# Designing a minibinder against a DUF2383 domain-containing protein

The target is a DUF2383 domain-containing protein from Planctomycetia.

Target sequence: MNQPNTIFDILVMLADYHRQRAAQYEKLGVASEDPRAKILLERLVELETQSMKVIQSEMQHITPDHSTYLLSGPKLSVAALHASECCCAGEPNFQETLACALTSDGRVDELLDRIEDCSAAPSVLELAQRLRELEHTKVLQIAKFTRED

Starting binder sequence: PSPEEEFLLRRRSELLSAKKDVISPQIAVFQSDDVGSPENRKKMRDYARRVNALNDEISAVDAQLRAVRAS

Predicted structure:
């Protein structure tokens, strides 16, 4: 899978990325001794699971014969690995958890930038924009949650 | 530790310090009331890119440390 990807392959990768993030946050929630961090991690599990489901819905609307621009490059698993190392090395406090979540979102933005730079197809650009708004909505939801908490 | 290992450990420490210097303002922007503004949306993306670039450099140093320690 280190060859160019179709847009469908990228959506599979993104859904799996969010699934792995949710699993990682759940594991950290068990390990953390900081009550604020545990509450934030529970919310992050919900948000990542929601993102996964939205992406899975997008996959159902793309046909296999839809010709899409192929991408190659680093897998999102690199971003998940960095988040794991930053958080799993210890029992994360609230600020460490927040920094990890915000850093992980940047990897998705980098991938979306590459899609937009490499595609001329309007339907692919519209999809990338919808995915970017999904990630931005997640950031706003985290910000609202941390202000209320 | 060898001179090569000492160099890599210093480099790692410098990268971790640089990362902290980016994370502090990233959190400050994130916690602002106008985090959703176009300006702050752009700042958040820029901060995240800078932190991820540092994480990639740290990962490369860690790989080099593993290689030195295995030889």
């Amino acid at each position: 899978m280190n060859q160019p990807n179709t847009i469908f392959d990228i959506l599979v990768m993104l859904a799996d990325y969010h699934r792995q993030r949710a699993a990682q946050y759940e594991k950290l929630g068990v390990a953390s001794e900081d009550p604020r961090a545990k509450i934030l991690l529970e919310r992050l599990v919900e948000l990542e699971t929601q993102s996964m489901k939205v992406i899975q819905s997008e996959m159902q609307h793309i046909t296999p014969d839809h010709s899409t621009y192929l991408l190659s490059g680093p897998k999102l698993s690199v971003a998940a690995l960095h988040a794991s190392e930053c958080c799993c090395a210890g029992e994360p406090n609230f600020q460490e958890t927040l920094a990890c979540a915000l850093t992980s979102d940047g990897r998705v933005d980098e991938l979306l930038d590459r899609i937009e730079d490499c595609s001329a197809a309007p339907s692919v650009l519209e999809l990338a924009q919808r995915l970017r708004e999904l990630e931005h909505t997640k950031v706003l939801q985290i910000a609202k949650f941390t202000r209320e908490d | 530790p060898s001179p090569e290992e000492e160099f890599l450990l210093r480099r790692r420490s410098e990268l971790l310090s640089a990362k902290k210097d980016v994370i502090s303002p990233q959190i400050a922007v994130f916690q602002s009331d106008d985090v959703g503004s176009p300006e702050n949306r752009k700042k958040m993306r820029d901060y995240a890119r800078r932190v991820n670039a540092l994480n990639d450099e740290i990962s490369a140093v860690d790989a080099q440390l593993r290689a030195v320690r295995a030889s």

All structures and effects on binding here are computed predictions, plausible but not measured.

## 1. Asn55Ser

Is Asn55Ser a gain, a loss or neutral for predicted binding? It is neutral, so the starting design remains the baseline. Asn55, on the binder's second helix, only grazes target Cys86, Thr103 and Arg107, and serine still brushes Arg107. There is probably little here for a smaller polar residue to lose.

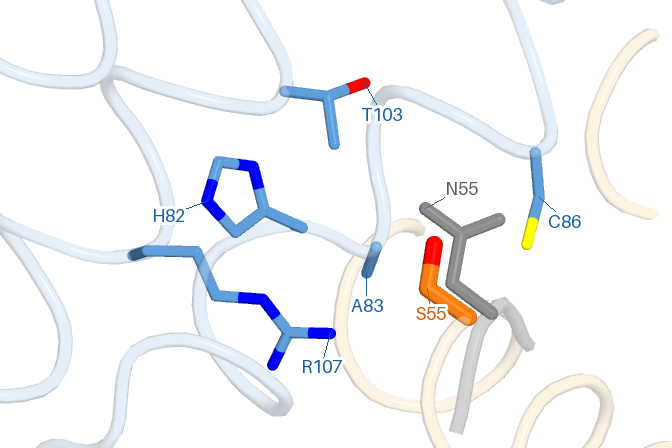
Asn55Ser is shown with the old side chain gray, the new one orange and target residues, including Cys86, Thr103 and Arg107, blue. Each close-up shows one of several predicted models, with close polar atoms joined by dashes; the text follows the consensus of the predictions, so the two can differ.

## 2. Ile23Ala and Val35Ile

Does the Ile23Ala and Val35Ile variant retain, exceed or fall short of the baseline's predicted binding? It retains it, and the baseline stands. On the binder's first helix, alanine reduces Ile23's packing against target Ala99 to a light touch. Loop position 35 skims target Leu140 with either side chain. Neither contact appears decisive.

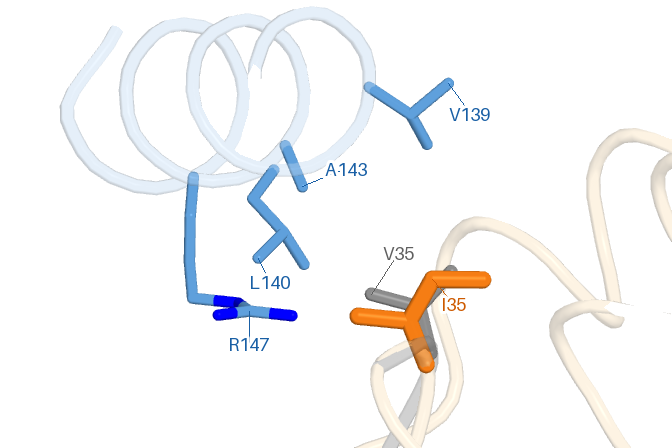
Val35Ile is shown with target Val139, Leu140, Ala143 and Arg147.

## 3. Gln31Tyr

Does Gln31Tyr reduce predicted affinity? No, it raises it greatly, and this variant becomes the baseline. Gln31, on the first helix, has no stable contact with the target. Tyrosine packs against target Leu98 and hydrogen-bonds through its backbone to Arg147, while binder Gln26 gains a hydrogen bond to target Thr103. The ring probably covers nonpolar surface that glutamine leaves unused.

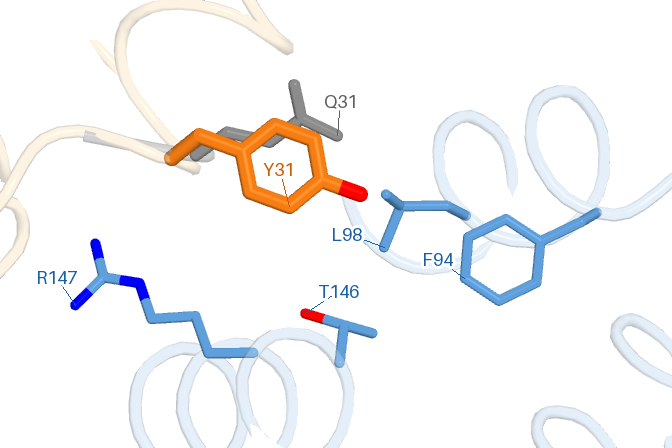
Gln31Tyr is shown with target Phe94, Leu98, Thr146 and Arg147.

## 4. Lys19Phe and Val35Phe

Is Lys19Phe with Val35Phe predicted to be beneficial, detrimental or neutral? It is strongly detrimental, and both are dropped. In the baseline, first-helix Lys19 grazes target Cys87, and Val35 grazes target His136, Leu140 and Arg147. The variant cannot be placed reliably on the target, so contacts cannot explain the loss.

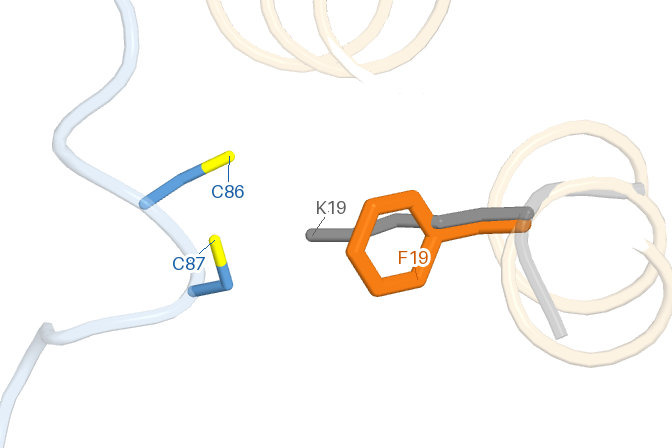
Lys19Phe is shown near target Cys86 and Cys87, with the variant overlaid on the baseline's pose.

## 5. Gln26Leu and Ala48Tyr

Do Gln26Leu and Ala48Tyr leave predicted binding unchanged? No, it goes down, and the baseline stays. Leucine cannot make first-helix Gln26's hydrogen bond to target Thr103. On the second helix, tyrosine trades Ala48's contact with Thr103 for target Leu102 and Gly106, while binder Met44 moves from Leu102 to target Val139. Either replacement could be responsible.

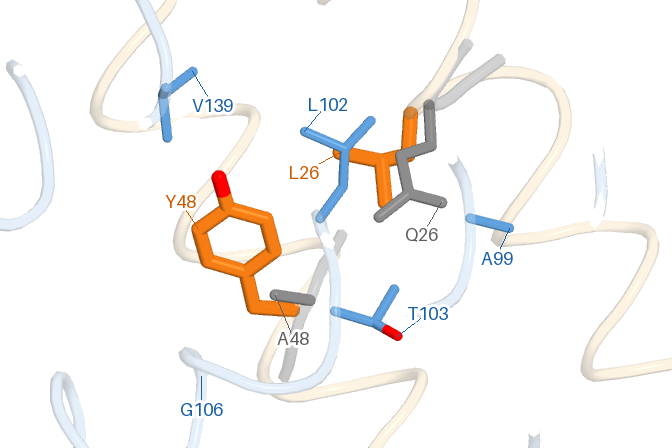
Ala48Tyr and Gln26Leu are shown with target Leu102, Thr103 and Gly106.

## 6. Tyr31Ile and Arg41His

Does the Tyr31Ile and Arg41His variant outperform the baseline in predicted binding? No, it underperforms badly and is set aside. Isoleucine loses Tyr31's contacts with target Leu98 and Arg147. On the second helix, histidine loses Arg41's salt bridge to target Glu133 and its hydrogen bond and packing with His136. Both new side chains may be too short to reach.

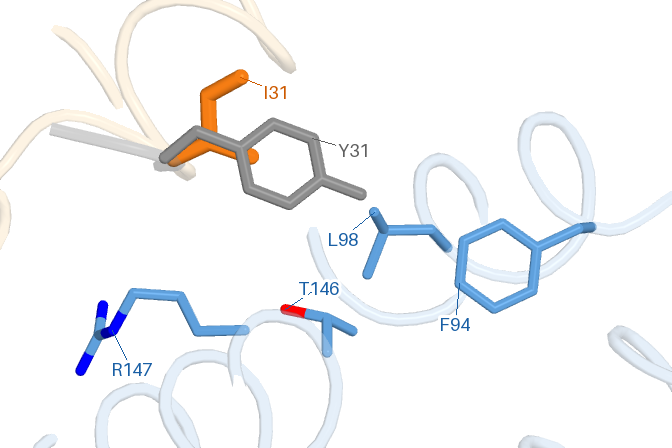
Tyr31Ile is shown with target Phe94, Leu98, Thr146 and Arg147.

## 7. Phe30Tyr

Is Phe30Tyr a gain, a loss or neutral for modelled binding? It is a large loss, so phenylalanine stays. First-helix Phe30 nestles among target Leu98, Leu102, Val139, Ile142 and Ala143. Tyrosine keeps most of this packing and hydrogen-bonds to the backbone of Val139 and Ala143, but those bonds probably fail to repay the cost of burying a hydroxyl. Hydrogen bonds to target His136 and Arg147 also disappear.

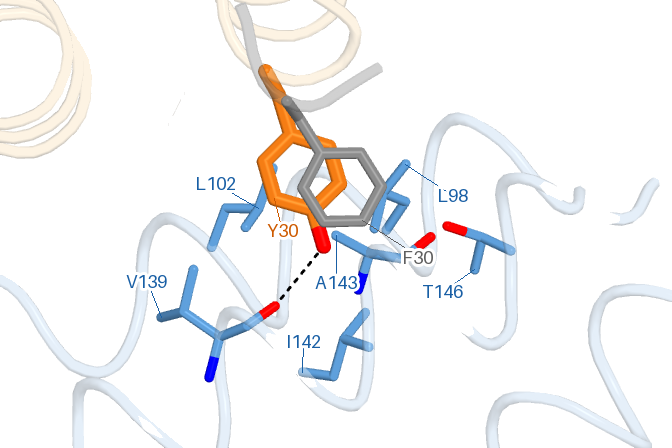
Phe30Tyr is shown with target Leu98, Leu102, Val139, Ile142 and Ala143.

## 8. Ser32Trp and Arg41Asn

With Ser32Trp and Arg41Asn, does predicted binding match, exceed or fall short of the baseline? It falls short, and neither is kept. In the binder's loop, tryptophan loses Ser32's backbone hydrogen bond to target Arg147 and finds no lasting partner. Asn41 gives up the salt bridge to target Glu133 and only brushes His136. The two effects cannot be separated.

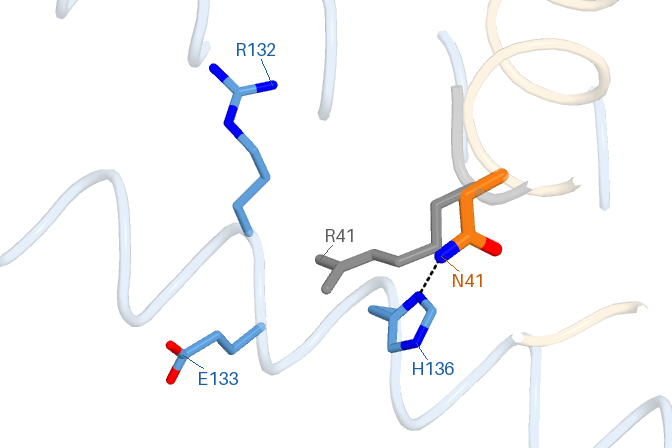
Arg41Asn is shown with target Arg132, Glu133 and His136.

## 9. Ile23Leu and Asn55Asp

Do Ile23Leu and Asn55Asp reduce expected affinity? Yes, sharply, so the baseline holds. Beforehand, Ile23 rests on target Ala99, and Asn55 lightly touches target Cys87 and Thr103. The variant has no dependable bound arrangement, which leaves the cause unclear.

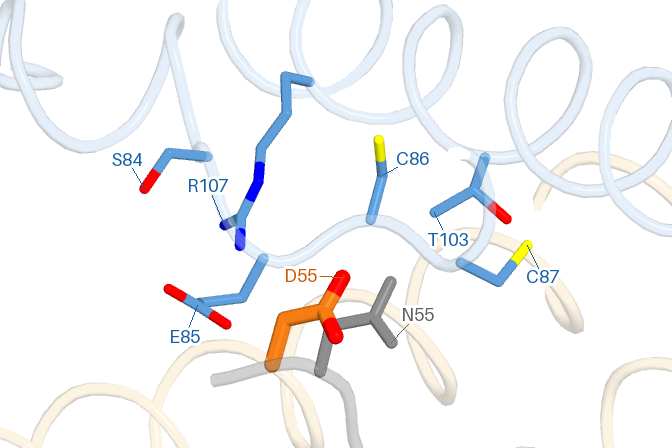
Asn55Asp is shown with target Glu85, Cys87, Thr103 and Arg107.

## 10. Met44Leu and Asn52Asp

Is Met44Leu with Asn52Asp beneficial, detrimental or neutral for predicted binding? It is beneficial, and both second-helix replacements enter the baseline. Asn52's hydrogen bonds to target Ser84 and the Thr103 backbone give way to a salt bridge from aspartate to target Arg107. Leucine loses Met44's packing on target Leu102, so the charge pair is the likelier source of the gain, although it is not tested alone. Elsewhere, binder Ile23 and Ile27 pick up target Gln95, and binder Arg41 leaves target His136.

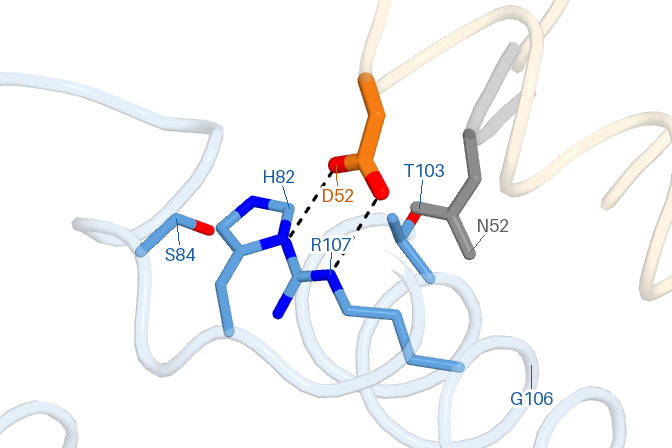
Asn52Asp is shown with target Ser84, Thr103 and Arg107.

## 11. Ile27Val and Val51Met

Do Ile27Val and Val51Met leave computed binding unchanged? Yes, roughly, and the baseline is kept. First-helix position 27 loses target Gln95 but holds Leu98, while second-helix position 51 meets target Thr103 either way. Both sites seem to accept some variation in nonpolar size.

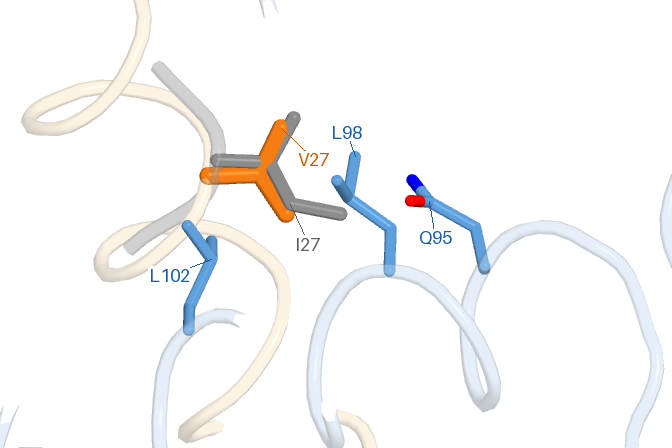
Ile27Val is shown with target Gln95, Leu98 and Leu102.

## 12. Tyr31Arg and Arg41Met

Is the Tyr31Arg and Arg41Met variant predicted to outperform the baseline? No, it does far worse and is discarded. Arginine loses Tyr31's packing on target Leu98 and Ala143 and its hydrogen bonds to Thr146, and lies near target Arg36, where repulsion is plausible. Met41 exchanges a salt bridge with target Asp109 for packing on His136 and Val139. The whole binder also shifts, making the cause harder to assign.

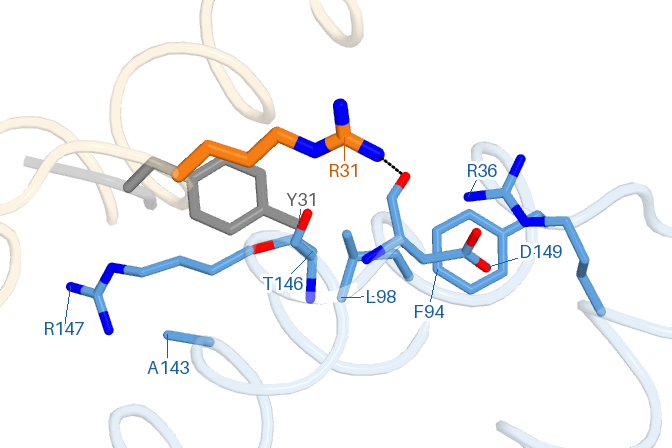
Tyr31Arg is shown with target Arg36, Leu98, Ala143 and Thr146.

## 13. Phe30Gln

Does Phe30Gln bring a gain, a loss or no change in predicted binding? It brings a large loss, and Phe30 remains. With glutamine, the binder finds no convincing position on the target. A polar amide is presumably a poor substitute for a ring in the hydrophobic pocket around target Leu102 and Val139.

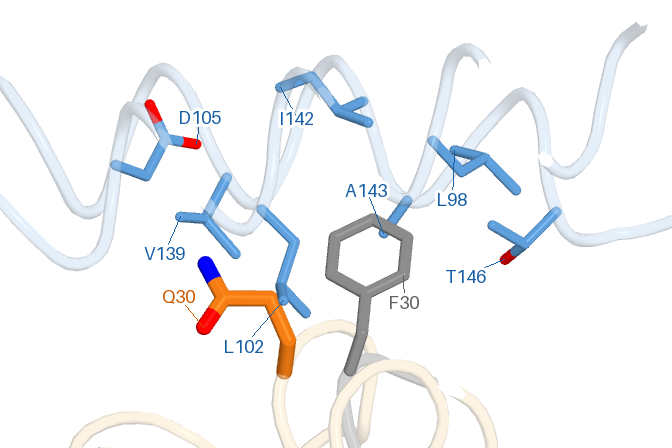
Phe30Gln is shown with target Leu98, Leu102, Val139, Ile142 and Ala143.

## 14. Asn55Phe

Does the Asn55Phe variant retain, exceed or fall short of the baseline's modelled binding? It falls short and is not adopted. Where asparagine skims target Cys87, phenylalanine packs against Cys86 and Cys87. However, binder Tyr31, Val35 and Arg45 lose packing on target Ala143, Val139 and Glu110, respectively. A new contact here may cost more elsewhere.

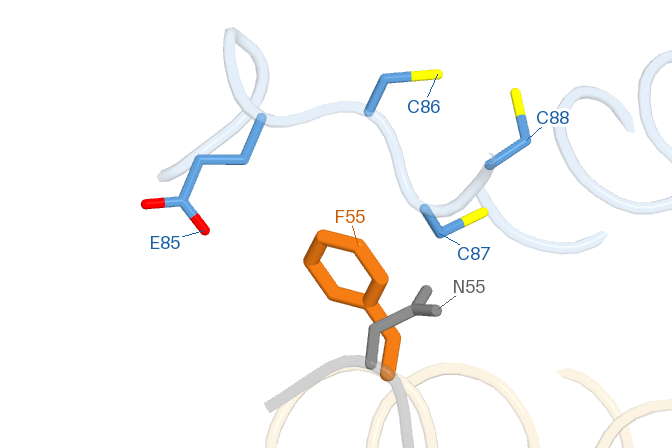
Asn55Phe is shown with target Glu85, Cys86, Cys87 and Cys88.

## 15. Ser24Thr and Leu44Met

Do Ser24Thr and Leu44Met lower predicted affinity? No, they raise it, and both join the baseline. First-helix position 24 makes no persistent target contact before or after, whereas restoring Met44 recovers packing on target Leu102. Methionine's longer reach is the likely explanation, though threonine may contribute.

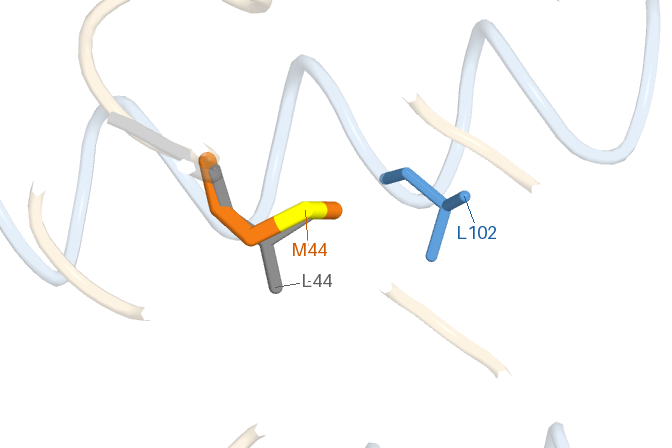
Leu44Met is shown with target Leu102.

## 16. Tyr31Asn and Val51Ile

Is Tyr31Asn with Val51Ile expected to be beneficial, detrimental or neutral? It is detrimental, and the baseline stands. Tyr31 engages target Leu98, Ala143, Thr146 and Arg147, while asparagine merely grazes Arg147. Binder position 51 still packs on target Thr103, which points to the missing tyrosine as the probable cause.

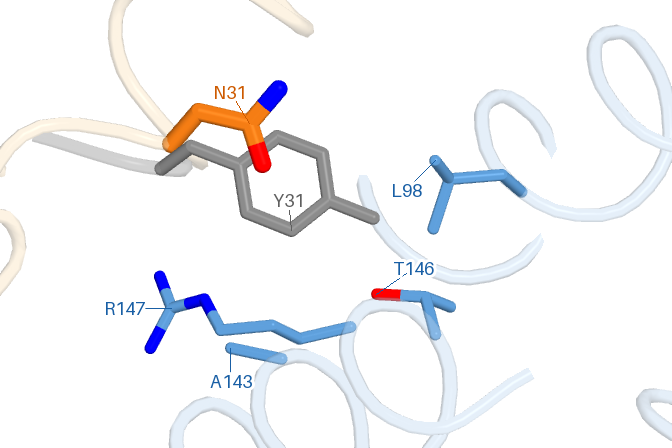
Tyr31Asn is shown with target Leu98, Ala143, Thr146 and Arg147.

## 17. Phe30Ile and Arg41Asn

Do Phe30Ile and Arg41Asn leave predicted binding unchanged? Yes, essentially, and neither is carried forward. Isoleucine keeps target Leu102, Val139 and Ala143 but loses Leu98 and Ile142. In this baseline, Arg41 sits near the like-charged target Arg132, whereas asparagine packs on target Asp109. Isoleucine may be hydrophobic enough, or relief from repulsion may offset the lost packing.

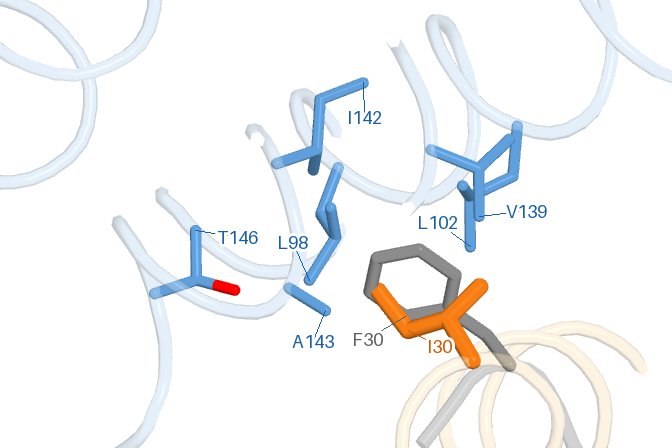
Phe30Ile is shown with target Leu98, Leu102, Val139, Ile142 and Ala143.

## 18. Gln26Leu

Does the Gln26Leu variant outperform the baseline in computed binding? No, it falls far behind, so glutamine stays. Leucine preserves packing on target Leu102 but loses the hydrogen bond to Thr103. Binder Met44 and Ala48 also lose their packing on target Leu102 and Gly106, respectively, suggesting that the bond helps seat its neighbors.

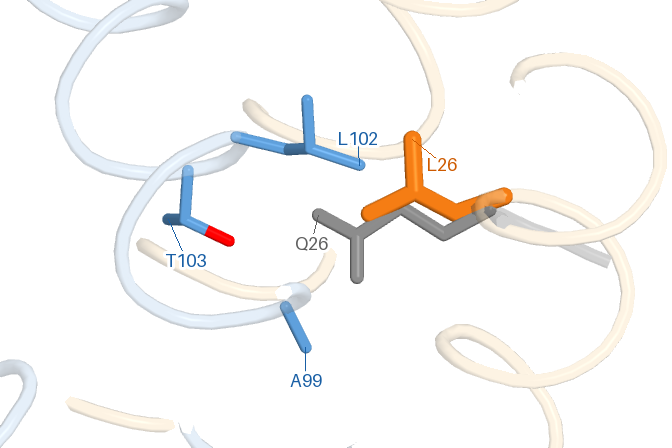
Gln26Leu is shown with target Ala99, Leu102 and Thr103.

## What this target wants from a binder

The best design is variant 15, which carries Ser24Thr, Gln31Tyr and Asn52Asp. Its interface is confidently modelled, and it is predicted to bind far better than the start.

Its sequence is: PSPEEEFLLRRRSELLSAKKDVITPQIAVFYSDDVGSPENRKKMRDYARRVDALNDEISAVDAQLRAVRAS

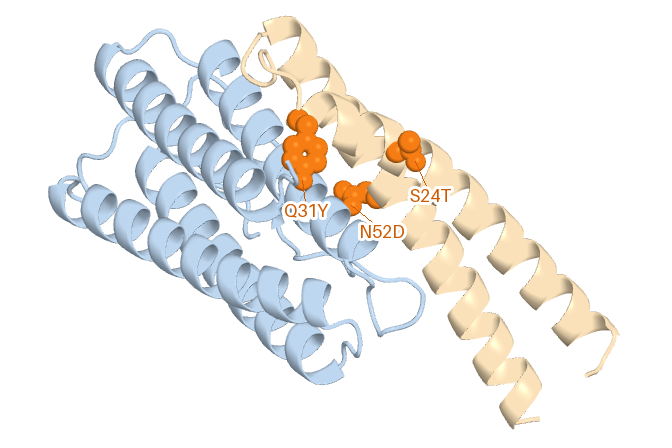
The whole complex is shown with the target pale blue, the binder pale orange and side chains that differ from the start as orange spheres.

The predictions favor a first helix that covers the target's hydrophobic patch around Leu98, Leu102, Val139 and Ala143. Binder position 30 needs a nonpolar side chain: phenylalanine serves well, and isoleucine is tolerated alongside Arg41Asn. Position 31 favors tyrosine, which combines packing with hydrogen bonds, and position 26 favors glutamine for its bond to target Thr103.

On the second helix, the favored residues are Met44 against target Leu102 and Asp52 opposite target Arg107, though both are inferred from paired replacements. Binder positions 23, 27, 35 and 51 accept some modest nonpolar changes without predicted gain.

The predictions argue against polar groups at binder position 30, leucine at 26, a bulky ring at 55 and giving up Tyr31. They favor added contacts that leave the existing packing around the hydrophobic patch intact.